Reshaping a minibinder against a Caldisphaera 5'-deoxynucleotidase

The surface that the binder covered on this Caldisphaera 5'-deoxynucleotidase was a patch of helices and loops, where isoleucine, methionine and proline side chains lay among serines and exposed backbone groups. The binder, a miniprotein of 79 residues, was mutated in steps, each made on and compared with the best version so far, called the working design. Every structure and every verdict on binding here came from computation, and none from experiment.

Target sequence: MSKIDELIYSLNSIARSGWMIKGIEPCKAETVSQHLFASSLIALEISSKLNNVDKYKAASIALIHDIGEAIIGDISKTANIDKSKSEKDAINSLDINNEIKKLYYEFESSNTIEGIIAKISDLLSTYIISLKYEREGYNVNSIKDNVKEEIINLSKKYNLENIIIDFLKGLDKTNK

Starting binder sequence: SKLTVIERGKVIKGLQVAQFNYYKKNGYTNDVDEELLEGYIKVLKREIKDKKLLKKIIKDFKKAKDINEIYKILAKYKN

At the outset, the binder's first helix ran along the target from Glu6 to Pro26. The loop after that helix reached toward target Ile21, Ser76 and Thr78, while the binder's fourth helix lay against target Ile14 and the stretch from Ile71 to Ile75.

Step 1 made Arg8→Ser and Tyr23→Phe in the first helix, and predicted binding was reduced. Binder Arg8 had hydrogen-bonded to target Ser10 and the backbone of Ala70, and binder Tyr23 had rested on target Ile21. Neither replacement held a steady contact, and the binder shifted. Serine was probably too short to reach arginine's partners, although the loss of the tyrosine hydroxyl may also have mattered. The starting sequence remained the working design.

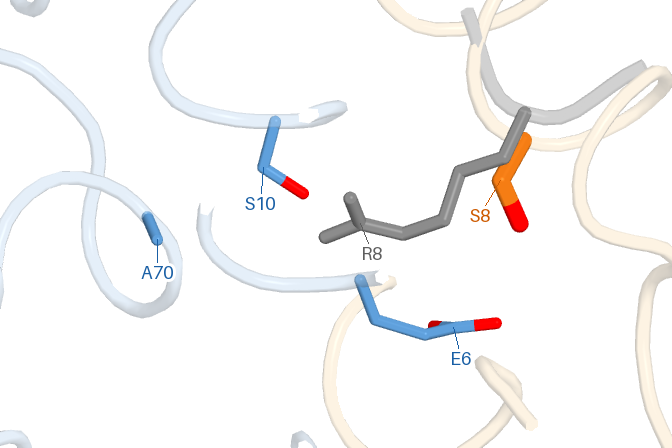
Arg8→Ser near target Glu6, Ser10 and Ala70, with the old side chain in gray, the new one in orange and target residues in blue. These views use one predicted model apiece and draw its polar contacts as dashes; the discussion ignores those that don't recur across predictions.

Step 2 combined Phe20→Arg, Asp66→Phe and Tyr71→Ser, giving a far poorer predicted binder. On the first helix, Phe20 had covered target Met20 and the loop from Gly23 to Pro26; on the fourth, Tyr71 had lain against target Ile14, Ile72 and Gly73. Asp66, in a binder loop, had only grazed target Ile81. The variant could not be placed reliably on the target. Stripping aromatic rings from largely nonpolar patches was a plausible cause, but the mutations could not be judged separately.

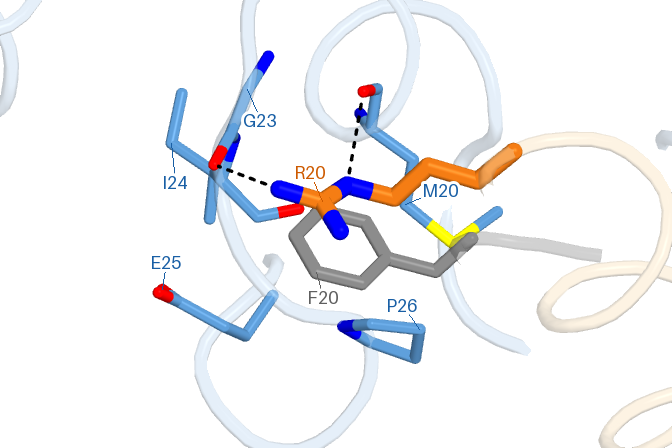
Phe20→Arg beside target Met20 and Gly23 through Pro26.

With Gln16→His and Ala75→Gln in step 3, the modelled interface deteriorated sharply. Gln16, in the binder's first helix, had touched target Ile14, Ala15 and Pro26 and hydrogen-bonded to the Ala15 backbone. Ala75, in the fourth helix, had met target Ile71. No dependable arrangement emerged for the variant, so the idea that a rigid histidine ring could not reproduce the amide's bond remained a conjecture.

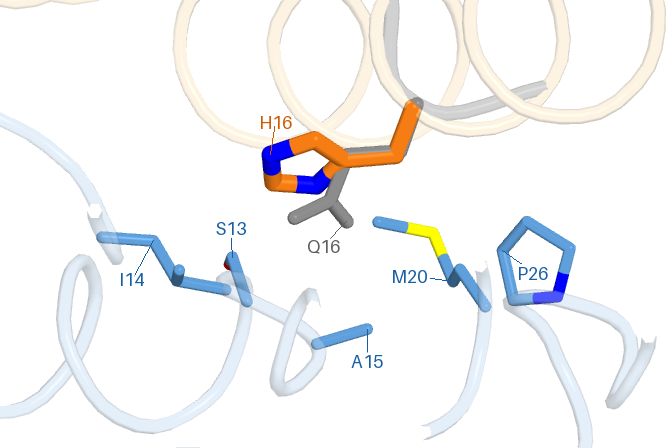
Gln16→His, overlaid on the earlier pose, with target Ile14, Ala15 and Pro26.

Step 4 tried Tyr71→Asn alone, and predicted binding was greatly reduced. The binder no longer had a well-defined position. This single mutation suggested that the ring's fit against target Ile14, Ile72 and Gly73 was important, since a small polar amide offers little surface for burying isoleucines.

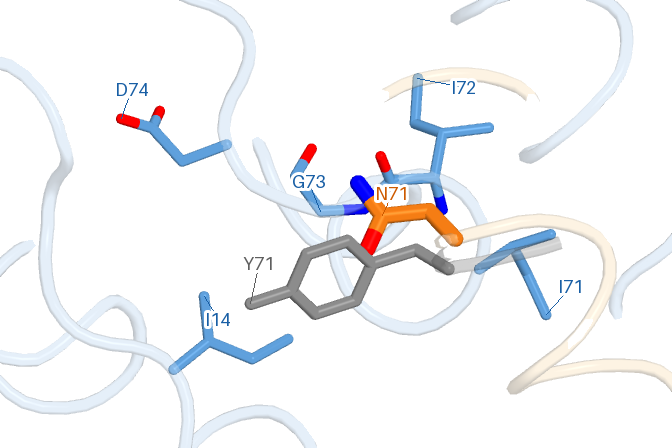
Tyr71→Asn, overlaid on the earlier pose, with target Ile14, Ile72 and Gly73.

Gln16→Met and Lys72→Gln, in step 5, made a much poorer predicted binder. Methionine approximates glutamine in length but lacks the amide that could bond to the backbone of target Ala15. Lys72, in the binder's fourth helix, had leaned on target Ile72 and shared a backbone-to-backbone hydrogen bond with target Ile71, which glutamine could in principle retain. The complex was too uncertain to show which interaction had given way.

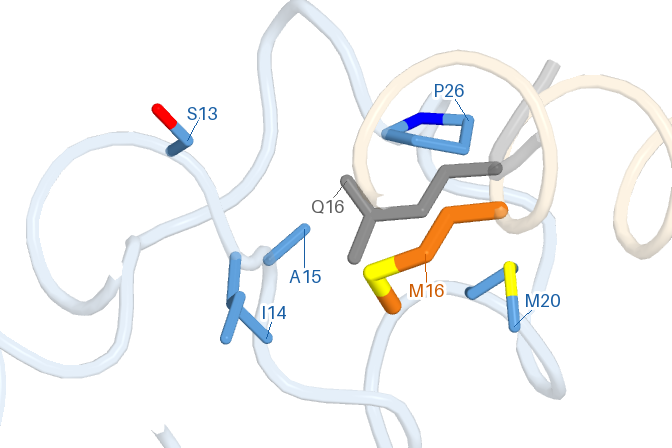
Gln16→Met among target Ser13, Ile14, Ala15, Met20 and Pro26.

Step 6 introduced Val5→Ile, Tyr28→Arg and Lys78→Leu, and predicted binding fell steeply. Early in the first helix, Val5 had sat against target Glu6 and Tyr9. The binder's loop residue Tyr28 had contacted target Ile21, Ser76 and Thr78, and its tail residue Lys78 had touched target Met1 and hydrogen-bonded to Ser2. With several regions altered and no trustworthy placement, the cause stayed unresolved. The working design was still the starting sequence.

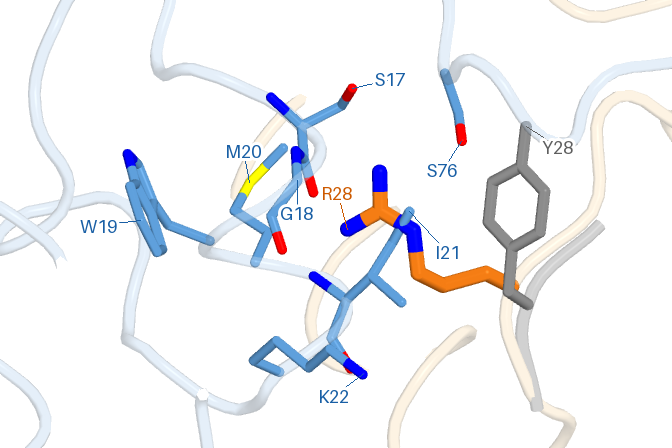
Tyr28→Arg, overlaid on the earlier pose, with target Ser17 through Lys22 and Ser76.

Step 7 made Gln16→Asn, and predicted binding was improved. Shorter by one methylene group, asparagine gave up the contact with target Ile14 but stayed against Ala15 and Pro26, and it hydrogen-bonded to the backbone of Ser13 as well as Ala15. The shorter amide may have let the helix settle more snugly: binder Ile12 now reached target Ser10, and binder Val17 reached target Pro26. Binder Tyr28 also gained a bond to the backbone of target Ser76, while binder Asn30 and Ala75 lost their packing. Asn16 entered the working design.

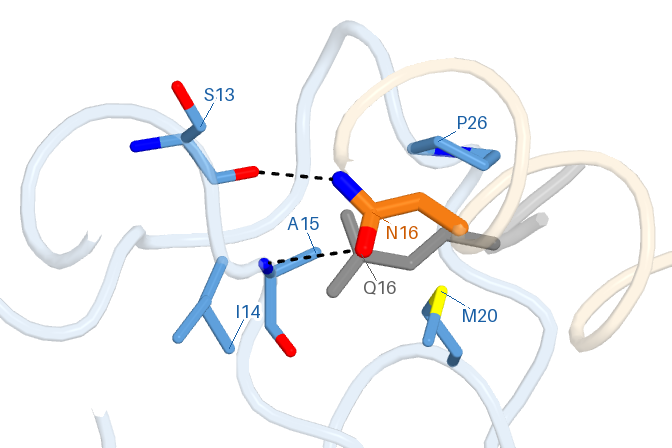
Gln16→Asn with target Ser13, Ile14, Ala15, Met20 and Pro26.

In step 8, Tyr71→Trp produced a far poorer predicted binder. The variant found no convincing seat on the target. Tryptophan preserved aromatic character, so perhaps its larger ring could not be accommodated beside target Ile14, Ile72 and Gly73 with the rest of the binder as it stood. Tyrosine stayed.

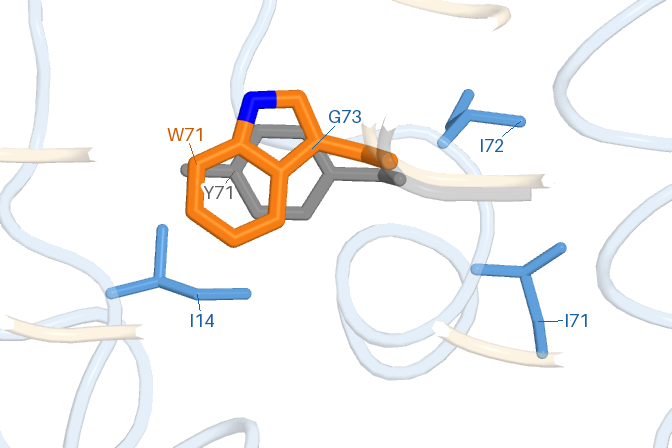
Tyr71→Trp, overlaid on the earlier pose, with target Ile14, Ile71, Ile72 and Gly73.

Step 9 paired Tyr23→Trp with Ala75→His, and the modelled interface improved. In the working design, Tyr23 had only brushed target Met20 and Ile21, whereas tryptophan lay against both and extended to target Ser17 and Ile75. Binder His75 likewise turned a marginal approach to target Ile71 into steady packing. Both larger rings seemed to fill space at loose parts of the interface, though their shares of the gain were unknown. Binder Tyr28 lost contact with target Ala79, and binder Asn68 stopped packing against target Ile72. Both mutations were carried forward.

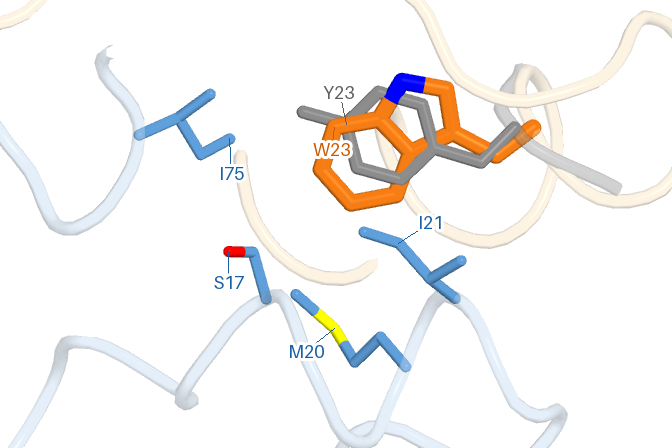
Tyr23→Trp with target Ser17, Met20, Ile21 and Ile75.

Arg8→Tyr, Asn16→Gln and Asn68→Glu came together in step 10, and predicted binding was strongly reduced. Binder Tyr8 hardly reached target Ser10, and arginine's hydrogen bonds were gone. In the fourth helix, Glu68 exchanged a bond to the backbone of target Ile72 for one to target Ser86. Binder Gln16 kept asparagine's backbone bonds and touched more of the target, yet binder Ile12, Val17 and Tyr71 each lost some packing. Extra contacts at one position evidently did not ensure a better fit overall, and the variant was dropped.

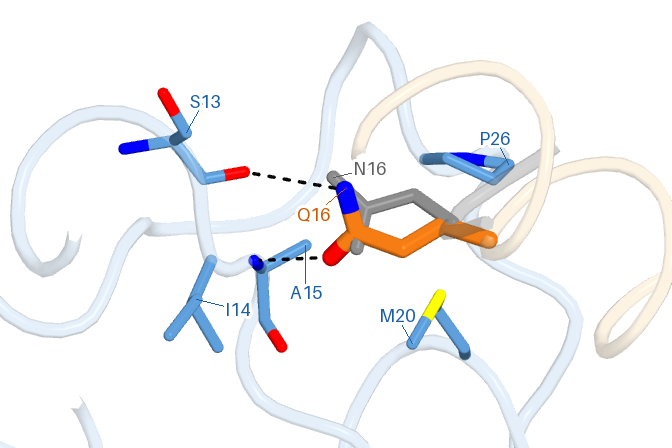
Asn16→Gln with target Ser13, Ile14, Ala15, Met20 and Pro26.

Step 11, Asn30→Phe, left the design a much poorer predicted binder. This binder loop residue had skimmed target Ile75 through Thr78, along with Ile81, and after the mutation the binding geometry became uncertain. The nearby isoleucines might have suited a ring, but there may have been too little room, or the loop's shape may have depended on asparagine.

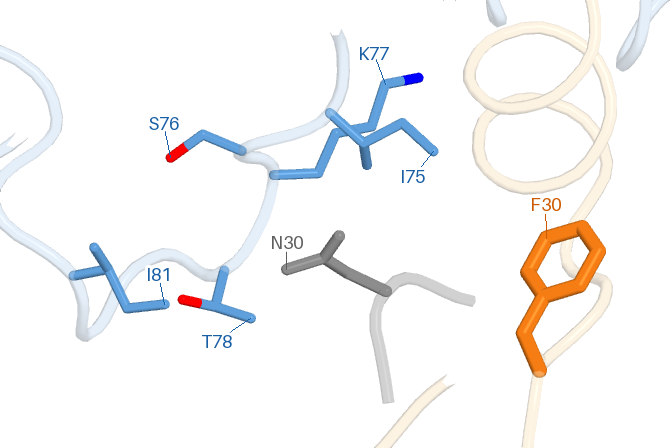
Asn30→Phe, overlaid on the earlier pose, with target Ile75 through Thr78 and Ile81.

Step 12 made Ile67→Lys and Asn68→Ser in the fourth helix, and the modelled interface deteriorated. Binder Lys67 formed a hydrogen bond to the backbone of target Asp74, replacing isoleucine's nonpolar contact with target Ile75. Binder Ser68 lost the bond to the backbone of target Ile72 and the contact with Ser76, and binder Val5 parted from target Glu6. The new polar interaction apparently did not repay those losses, and neither mutation was kept.

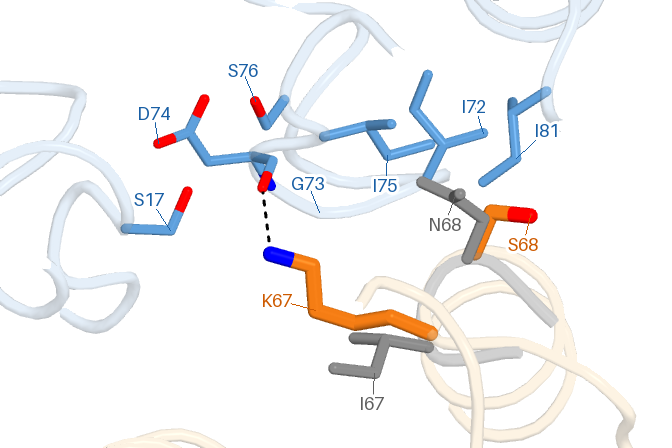
Ile67→Lys and Asn68→Ser with target Ile72 through Ser76 and Ile81.

Step 13 applied Tyr71→Trp to the working design that now carried Trp23 and His75, and predicted binding was again greatly reduced. This time the binder could be placed, and tryptophan touched target Ile14, Ile72 and Gly73 just as tyrosine had. Only the packing of binder Val5 against target Glu6 disappeared, so the contacts did not explain the size of the drop.

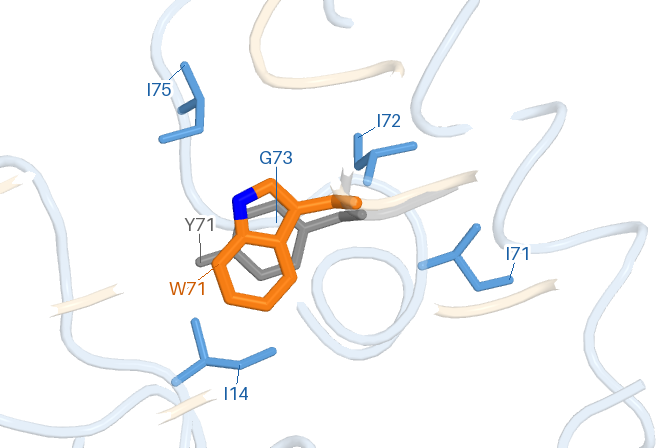
Tyr71→Trp with target Ile14, Ile71, Ile72, Gly73 and Ile75.

With Val5→Met and Phe20→Met in step 14, the modelled interface deteriorated badly. Binder Met5 added target Asp5 to valine's partners, while the methionine at binder position 20 retained target Met20, Gly23 and Pro26 but lost Ile24 and Glu25. A flexible chain probably covered this loop less well than a flat ring, although a cost at position 5 could not be excluded.

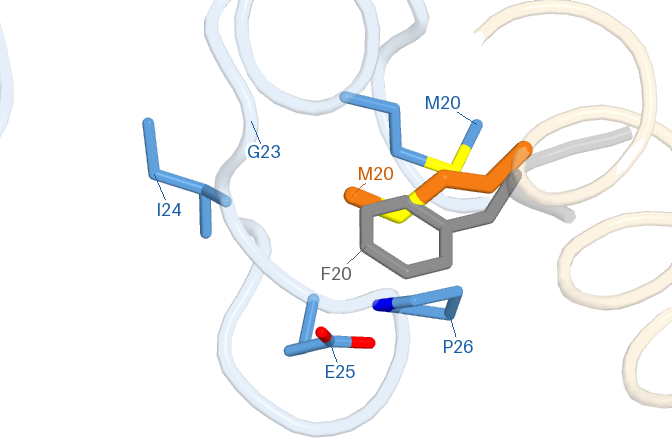
Binder Phe20→Met beside target Met20 and Gly23 through Pro26.

Step 15 combined Asn30→Trp and Asn79→Arg, and the result was a far poorer predicted binder. Asn79, at the binder's C terminus, had made a hydrogen bond through its backbone to target Glu6. The variant had no reliable bound orientation. This echoed step 11 in suggesting that a bulky ring at binder position 30 fitted badly, though the arginine may have contributed.

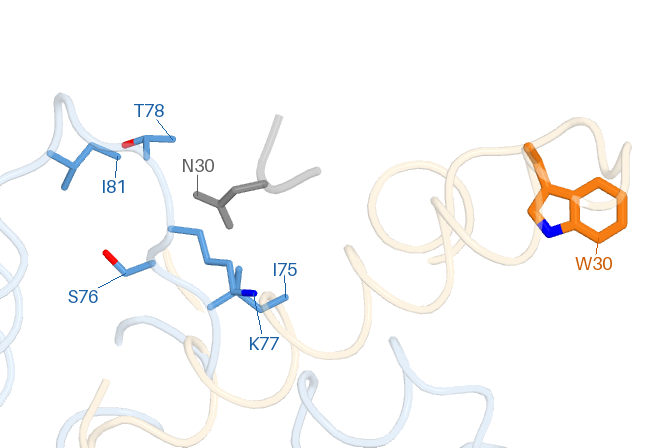
Asn30→Trp, overlaid on the earlier pose, with target Ile75 through Thr78 and Ile81.

In step 16, Ile12→Leu and Phe20→His reduced predicted binding by a wide margin. Leucine, branched differently from isoleucine, kept the first helix's contacts with target Ser10 and Ser13 but missed Ile14. Histidine gained a hydrogen bond to the backbone of target Met20 yet, like methionine, lost target Ile24 and Glu25. Binder Asn16 also came away from target Pro26. Thinner nonpolar coverage was the likely cost, and the working design stood.

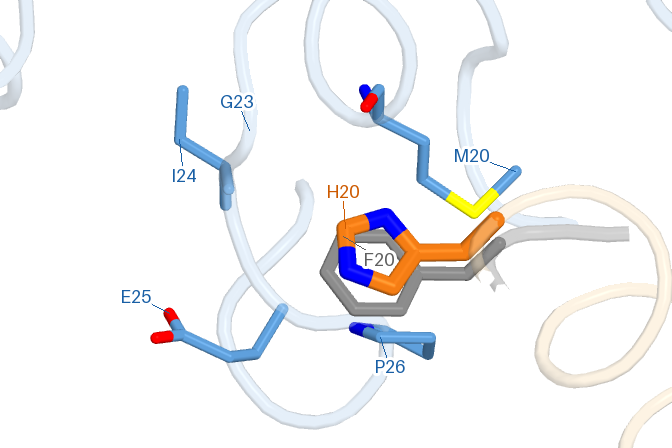
Phe20→His beside target Met20 and Gly23 through Pro26.

Step 17 made the reversion Asn16→Gln on its own, and the modelled interface deteriorated severely. Glutamine kept the bond to the backbone of target Ala15 but lost the one to Ser13, and the binder moved. Its Arg8 left target Ser10 and Ala70 for the backbone of Ile71, and its Val5 left target Tyr9. New contacts near the start of the helix did not appear to compensate. Side-chain length at position 16 thus seemed to influence how the whole helix sat, and asparagine was retained.

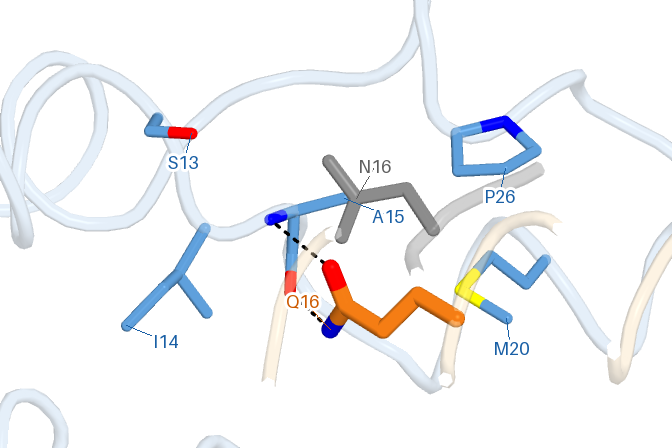
Asn16→Gln beside target Ser13, Ile14, Ala15, Met20 and Pro26.

Step 18 brought together Tyr28→His, Asn68→Leu and Tyr71→Trp, giving a better predicted binder. Binder Leu68 traded a backbone hydrogen bond for packing among target Ile72, Ile75, Ile81 and Ser86, a mostly nonpolar site suited to leucine. Binder Trp71 added target Ile71 to tyrosine's partners, while binder His28 kept only target Ile21. Binder Asn30 gained a bond to the backbone of target Ser76, and binder Asp66 met target Ile81. In exchange, binder Asn16 lost its bond to target Ala15, and binder Lys72 lost its hold on target Ile71 and Ile72. Since Tyr71→Trp alone had been very costly on this same working design, one or both companion mutations presumably accommodated or outweighed it. All three were kept.

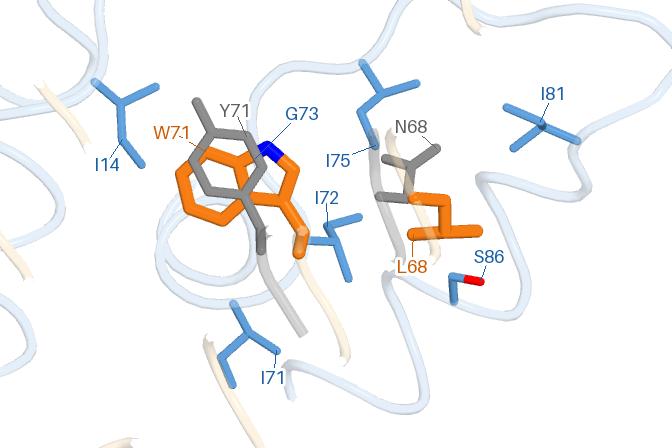
Tyr71→Trp and Asn68→Leu with target Ile14, Ile71, Ile72, Gly73, Ile75, Ile81 and Ser86.

That variant was the best design overall, a far better predicted binder than the start, with a confidently modelled interface. It carried Gln16→Asn, Tyr23→Trp, Tyr28→His, Asn68→Leu, Tyr71→Trp and Ala75→His.

Final binder sequence: SKLTVIERGKVIKGLNVAQFNYWKKNGHTNDVDEELLEGYIKVLKREIKDKKLLKKIIKDFKKAKDILEIWKILHKYKN

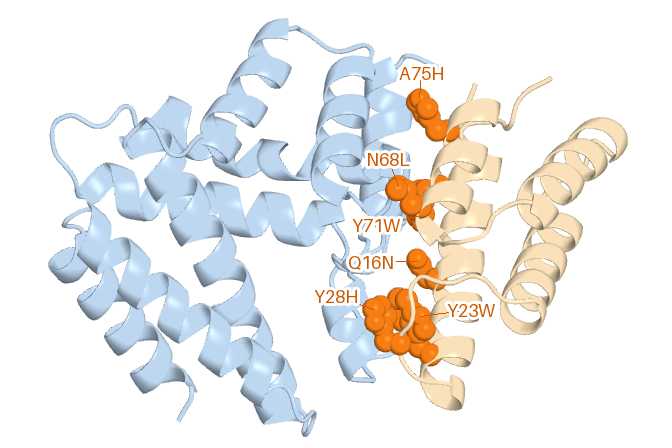
The whole final complex, with the target in pale blue, the binder in pale orange and side chains that differ from the start as orange spheres.

Along the binder's first helix, the predictions favored a short amide, Asn16, against the target backbone around Ser13 and Ala15. On the less direct evidence of combined mutations, they also favored a long hydrogen-bond donor, Arg8, for target Ser10 and Ala70; a branched Ile12 against target Ile14; a flat, nonpolar Phe20 over the target's Gly23 to Pro26 loop; and a broad Trp23 on target Met20 and Ile21.

On the fourth helix, they favored nonpolar Ile67 and Leu68 around target Ile75, His75 against target Ile71, and an aromatic ring at position 71, with tryptophan preferred only in the company of Leu68 and His28. The choices to avoid in these models were small polar residues at binder position 71, bulky rings at 30, side chains longer than asparagine at 16, and giving up nonpolar coverage at 20 or 67 in return for a hydrogen bond.